Shaping a minibinder for a glyoxalase-like protein

A phenylalanine side chain stands on one of the target's strands, with isoleucines, aspartates and a short loop nearby. This is the modelled binding site on a glyoxalase-like domain-containing protein from Actinomycetes, and its partner is a helical minibinder of 65 residues. Structures and outcomes alike are computed rather than measured, with each effect resting on an assessment of the predicted interface.

Target sequence: MDVELEVVVLPVSDVDRAKQFYEGLGWREDADIVGGADFRIVQLTPPGSSCSISFGTGVTTMAPGSLQGLLLVTKDIEATRAEYVERGAPVSEVFHGPAGRFHPEDPSVRLPGPDPEGRSYQSHAVFSDPDGNGWVLQQITTRLPGR

Starting binder: MSHEEQVEEVLARLRILGETNIKAYILFHGASLFFANNKDPGKRARFLKFAQESLARFEEEARRQ

The predicted pose of the binder on its target:
């Protein structure tokens, strides 16, 4: 039975600031529904994604900025990074890691630049939204079997 | 009708409208999260009123189509 991840709820402290950040990246607004002081839901979808993010007021109990390890895939990480930086996102330099002991969110093991052999999956960058929710940008040009 | 019965009715009707209206669908999801996450009776009553008013607007929009 096939399932798809549909929506991830992000915890934010300032809904307008979060909306401006993600819309500034070119993500599509699906809705922005305000129900007085106690409720708001914003849903935005990255270009080409079937999965969306939601955030707002009254829609989560998680601490603002507490999500880490959210992953975006691109076929061209240097172009995507450059575009996001131009649009105001604080994207790190592109990096890769040594074989066997690599975690993209651990800066102590990063090697500068994209993977020297141009291998799929091996080039990364990171950024956080204004509340501290953390994203990893990864280059995938060919997918492993079963994807 | 009890508060919880009203909540269940609003959610059920929003879900049905959400089959053909994306904003009704998104409100259904957001309302489900709101009622699950918020236990304050005052906030719940105010939101329920907002949700019922929103439902009425979506239903009128559907009749005009």

The phenylalanine is target Phe39, and the loop runs from Gly58 to Thr61. The binder meets the site with its second and third helices. Each round makes substitutions in the reference, meaning the best design so far, and compares the variant with it.

Round 1. Do L33F and F34S together weaken the interaction between binder and target? Yes, the predicted interaction is far weaker, and neither is kept. In helix 2 of the reference, Leu33 rests against target Val59, while Phe34 lies against target Asp38, Phe39 and Gly58. The variant cannot be placed on the target with confidence. One side chain grows as its neighbour becomes small and polar, and this round alone cannot divide the blame.

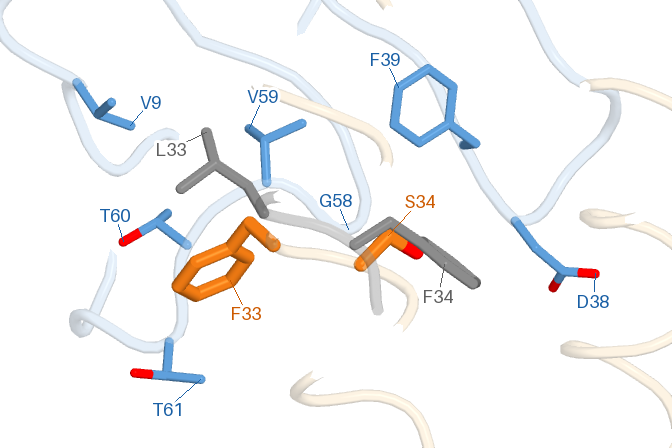
L33F and F34S near target Asp38, Phe39, Gly58 and Val59, with old side chains in gray, new ones in orange and target residues in blue. Here and below, any dashes link polar atoms that lie close in one sampled model; the text follows the consensus of the predictions, so the two can differ.

Round 2. Is H3F favourable or unfavourable for binding? Neither; it looks about neutral in the prediction, so His3 stays. This position is in helix 1, where neither histidine nor phenylalanine keeps up a contact with the target, which probably explains the indifference.

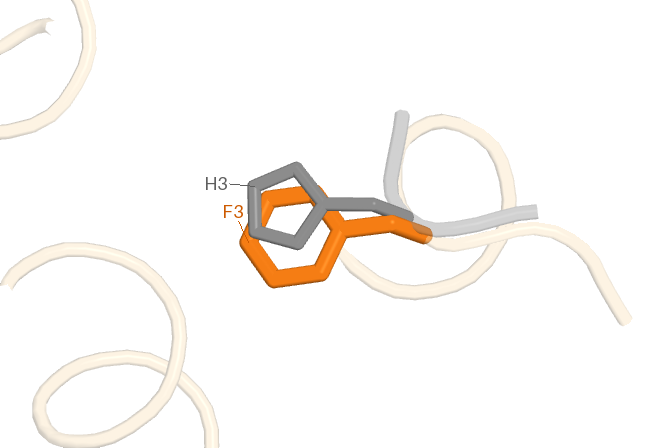
H3F, with no target residue close enough to be drawn.

Round 3. What happens to affinity when F50Q is introduced into the binder? Predicted affinity falls, and Phe50 is retained. From helix 3, its ring covers target Ile33, Val34, Gly35 and Phe39. Glutamine reaches only target Gly35 and Gly36. The likely cost is the loss of nonpolar packing, which a polar amide lying against two glycines does little to replace.

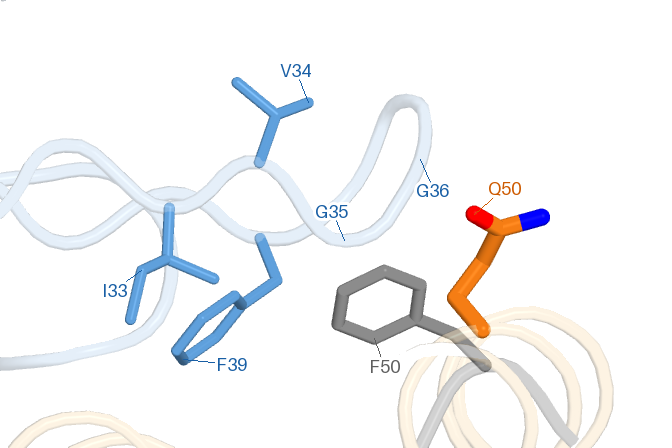
F50Q beside target Ile33, Val34, Gly35, Gly36 and Phe39.

Round 4. True or false: the N37D variant binds less tightly than the reference? True, it is predicted to bind less tightly and is set aside. Asn37, in helix 2, hydrogen-bonds to the backbone of target Val59 and touches Thr61. Aspartate keeps only the Thr61 contact, and the bond from binder Asn38 to the backbone of target Gly58 also disappears. Aspartate has nearly the shape of asparagine but lacks its hydrogen-bond donor, so the neutral amide seems better suited to this loop.

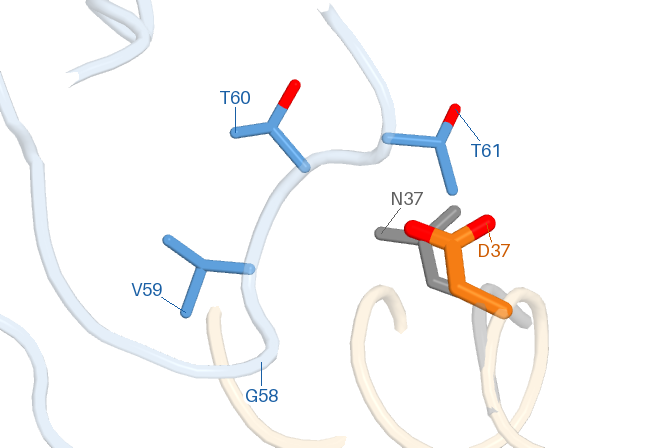
N37D beside the target loop from Gly58 to Thr61.

Round 5. Should we expect the F34L variant to bind worse than the reference? Yes, it is predicted to be far worse, and Phe34 stays. No reliable placement emerges to compare with the ring's contacts on target Asp38, Phe39 and Gly58. Since leucine is also hydrophobic, the position probably depends on the size and flat face of phenylalanine as well as its nonpolar character.

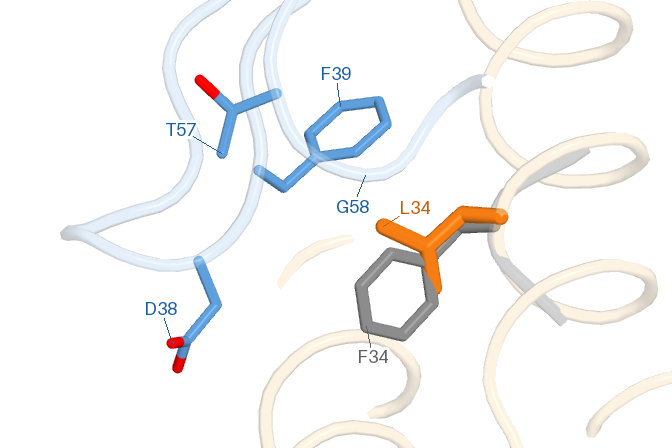
F34L with target Asp38, Phe39, Thr57 and Gly58.

Round 6. Does N37K weaken the interaction? Yes, it greatly weakens the modelled interaction and is dropped. Asparagine engages target Val59 and Thr61, whereas lysine leaves the binder's position uncertain. Both charges have now fared poorly here, suggesting that the loop prefers a short, neutral partner for its backbone.

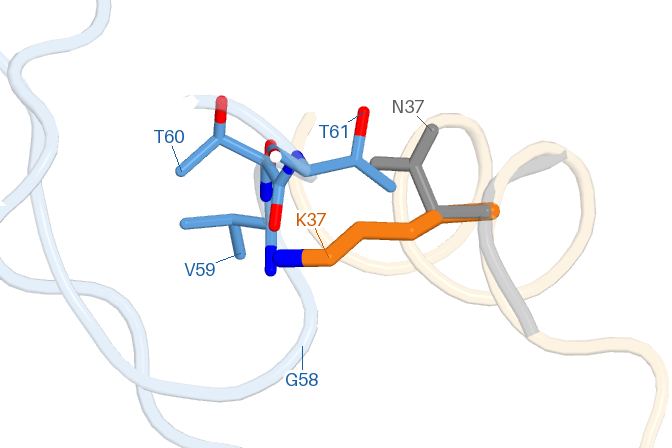
N37K, with the variant laid onto the earlier design's pose, beside target Gly58 to Thr61.

Round 7. Is Y25K favourable or unfavourable for binding? Favourable, according to the prediction, and this variant becomes the reference. Tyr25, in helix 2, only grazes target Glu6, while lysine forms a salt bridge with it. A flexible, positively charged side chain appears to make use of an acidic group that tyrosine leaves largely unengaged.

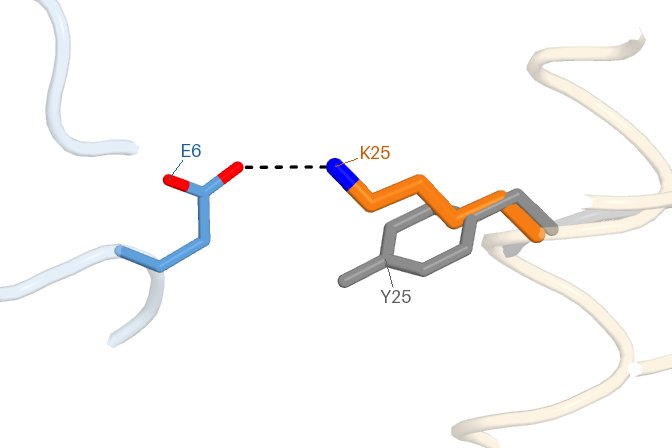
Y25K next to target Glu6.

Round 8. What happens to affinity when I26H is introduced? Computed affinity falls sharply, so Ile26 remains. This helix 2 residue nestles against target Asp30, Ala31, Ile41 and Gln43. Histidine still touches the first two and adds a hydrogen bond to the Asp30 backbone, but loses Ile41 and Gln43. Elsewhere, binder Lys25 loses its salt bridge and binder Asn37 picks up target Thr60. The new contacts apparently cannot make up for the lost packing and charge pairing.

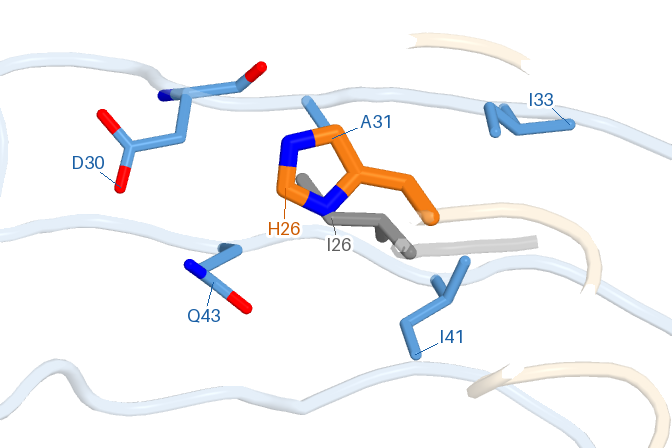
I26H among target Asp30, Ala31, Ile33, Ile41 and Gln43.

Round 9. Is it true that the F34D variant binds less tightly than the reference? True, predicted binding is much weaker, and the reference stands. Phenylalanine sits against target Asp38, Phe39 and Gly58, but the aspartate variant has no dependable bound arrangement. Losing the ring is the probable cause, as with leucine, and a negative charge near target Asp38 may add to the penalty.

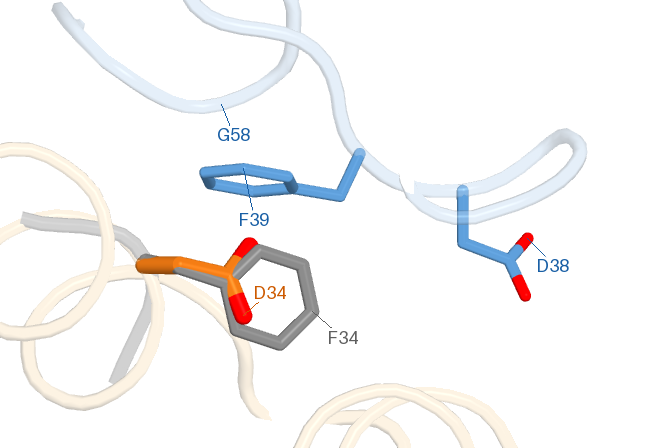
F34D with target Asp38, Phe39 and Gly58.

Round 10. Should the G30A variant bind worse than the reference? Yes, it is expected to bind worse, so Gly30 is kept. In helix 2, this glycine just brushes target Phe39, Ile41 and Val59, while alanine presses directly on Phe39 and Ile41. Alanine usually stabilises a helix relative to glycine, but here even a methyl group may keep the helix from settling closely onto the target.

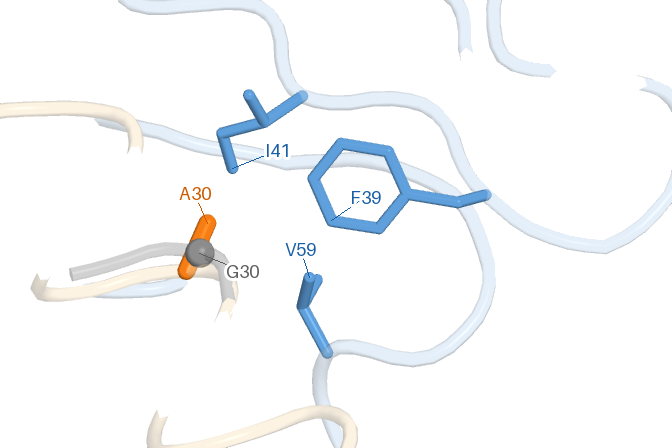
G30A facing target Phe39, Ile41 and Val59.

Round 11. Does F47W weaken the interaction? Yes, by a wide margin in the prediction, and it is not carried forward. Both rings reach from helix 3 to target Phe39, and binder Asn37 gains a contact with target Thr60. These contacts do not explain the loss, though the larger ring may be hard to accommodate.

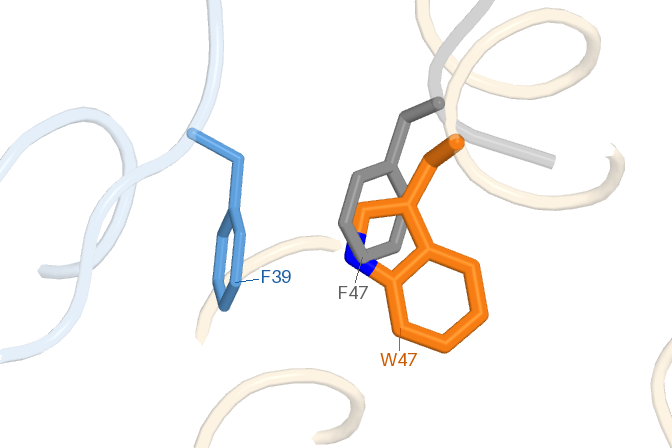
F47W beside target Phe39.

Round 12. Is I26W favourable or unfavourable for binding? Strongly unfavourable, as modelled, so Ile26 again stays. Isoleucine fits against target Asp30, Ala31, Ile41 and Gln43, whereas tryptophan yields no trustworthy complex. Taken with the histidine result, this suggests that the spot suits a compact, branched hydrocarbon better than a rigid ring.

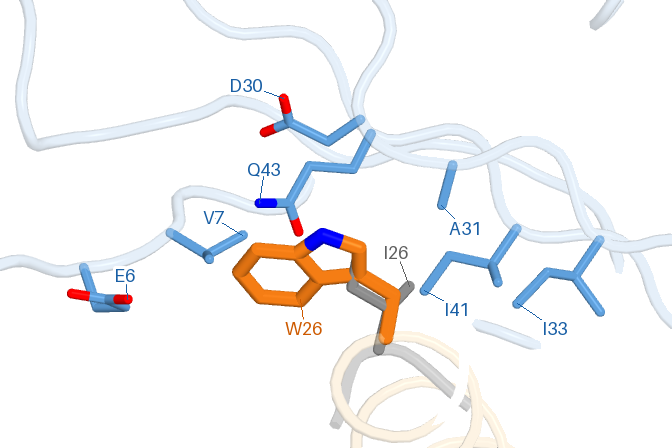
I26W among target residues including Asp30, Ala31, Ile41 and Gln43.

Round 13. What happens to affinity when G30M is introduced? Predicted affinity drops steeply, and the variant is discarded. Methionine lies against target Ile41 and Val59, which glycine only skims, but the binder shifts. Binder Ile26 loses target Ile41, and binder Leu27 loses target Ile33 and Phe39. In exchange, binder Phe50 and Phe58 reach target Ile41 and Ile33 respectively, and binder Arg57 hydrogen-bonds to the backbone of target Val34. The penalty grows from alanine to methionine, consistent with there being little room for any side chain here.

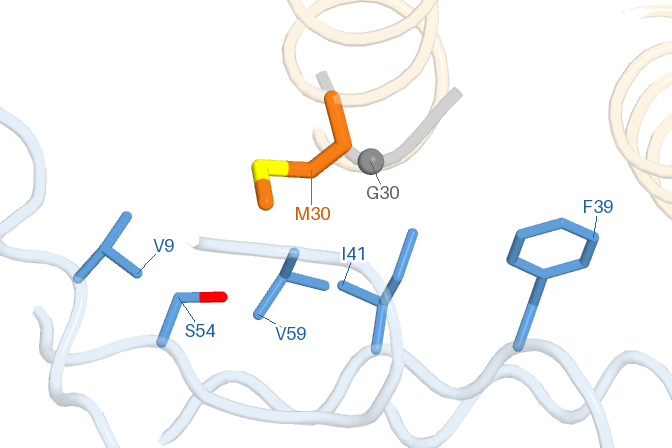
G30M with target Val9, Phe39, Ile41, Ser54 and Val59.

Round 14. True or false: the L33F variant binds less tightly than the reference? True, its computed binding is weaker, and Leu33 is retained. Leucine touches only target Val59, while phenylalanine spreads from Gly58 to Thr61, and binder Lys43 gains a salt bridge with target Asp38. However, binder Phe34 and Asn38 both lose their hold on target Gly58, and binder Asn37 loses target Thr61. The ring seems to gain contacts at its neighbours' expense. The loss is milder than in round 1, which suggests that F34S contributes there, although the references differ.

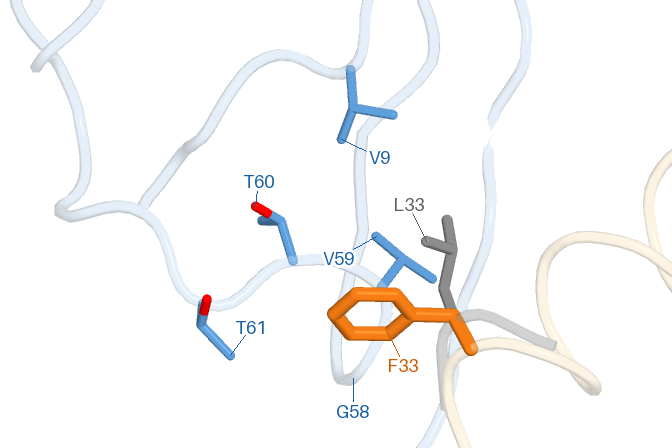
L33F with target Val9 and the loop from Gly58 to Thr61.

Round 15. Should a variant carrying both L17Q and F28A bind worse than the reference? No, it is predicted to bind better, and both substitutions join Y25K in the new reference. Neither position 17 in helix 1 nor position 28 in helix 2 makes a consistent target contact, before or after, so contacts do not account for the gain. An effect on how the binder's helices sit together is possible, and neither substitution can be credited alone.

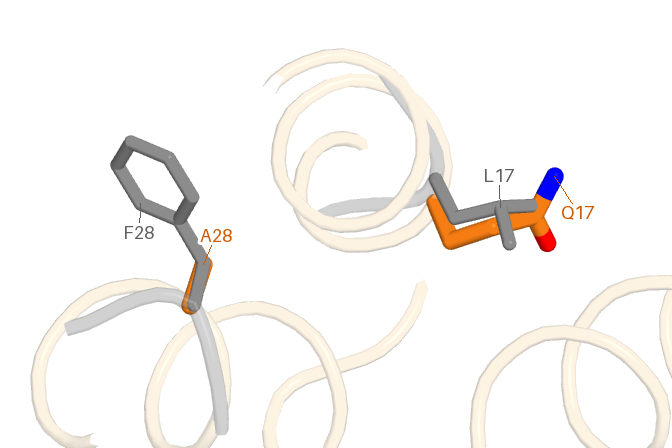
L17Q and F28A, with no target residue near enough to be drawn.

Round 16. Does F47V weaken the interaction? No, the predicted interaction tightens, and the substitution is kept. Phe47 touches only target Phe39, whereas the smaller valine meets both Asp38 and Phe39. With tryptophan far worse and valine better than phenylalanine, a plausible reading is that less bulk lets helix 3 fit more comfortably against the target.

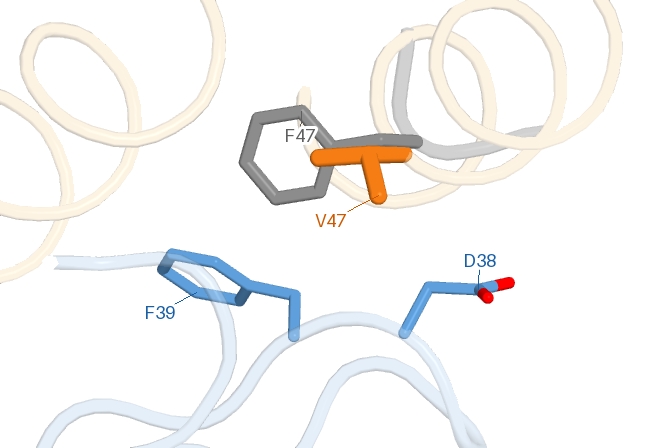
F47V beside target Asp38 and Phe39.

The best design overall carries L17Q, Y25K, F28A and F47V. It ranks far above the starting binder, and its interface is predicted with confidence.

Final binder: MSHEEQVEEVLARLRIQGETNIKAKILAHGASLFFANNKDPGKRARVLKFAQESLARFEEEARRQ

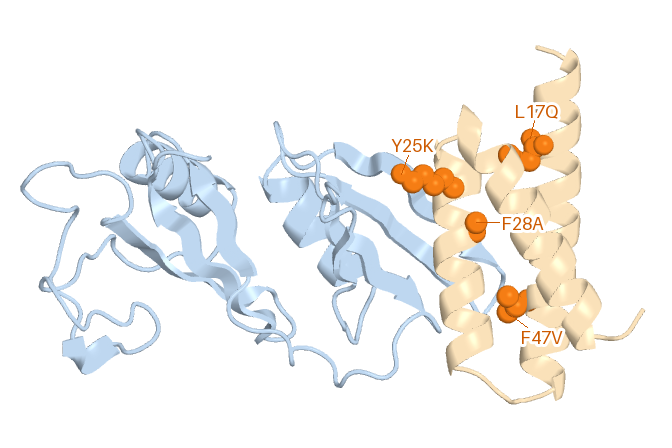
The whole final complex, with the target in pale blue, the binder in pale orange and the side chains that differ from the start as orange spheres.

For this target, the predictions favour a close-fitting nonpolar surface around its Phe39 and the nearby Ile33 and Ile41. On binder helix 2, that means a branched isoleucine at 26, glycine at 30 and a phenylalanine ring at 34, with leucine preferred to phenylalanine at 33. Binder Leu27 adds packing, though it is never varied. On helix 3, they favour phenylalanine at 50 and a compact valine at 47.

Around this core, the favoured polar residues are lysine at binder position 25, paired with target Glu6, and a neutral asparagine at 37 beside the target loop. In the final model Asn37 touches target Thr61 without its earlier backbone bond, so that bond may be only part of its value. Binder Asn38 hydrogen-bonds to target Gly58, and binder Lys43 and Arg46 meet target Asp38, the latter in a salt bridge, although these positions are untested. Binder Gln17 and Ala28 are supported only as a pair.

The predictions argue against giving binder position 30 a side chain, putting a ring at 26, enlarging 33 or 47, placing a charge at 37, or giving up the ring at 34 or 50. Here, a substitution that adds contacts can still lower predicted affinity, so each gain needs weighing against what its neighbours lose.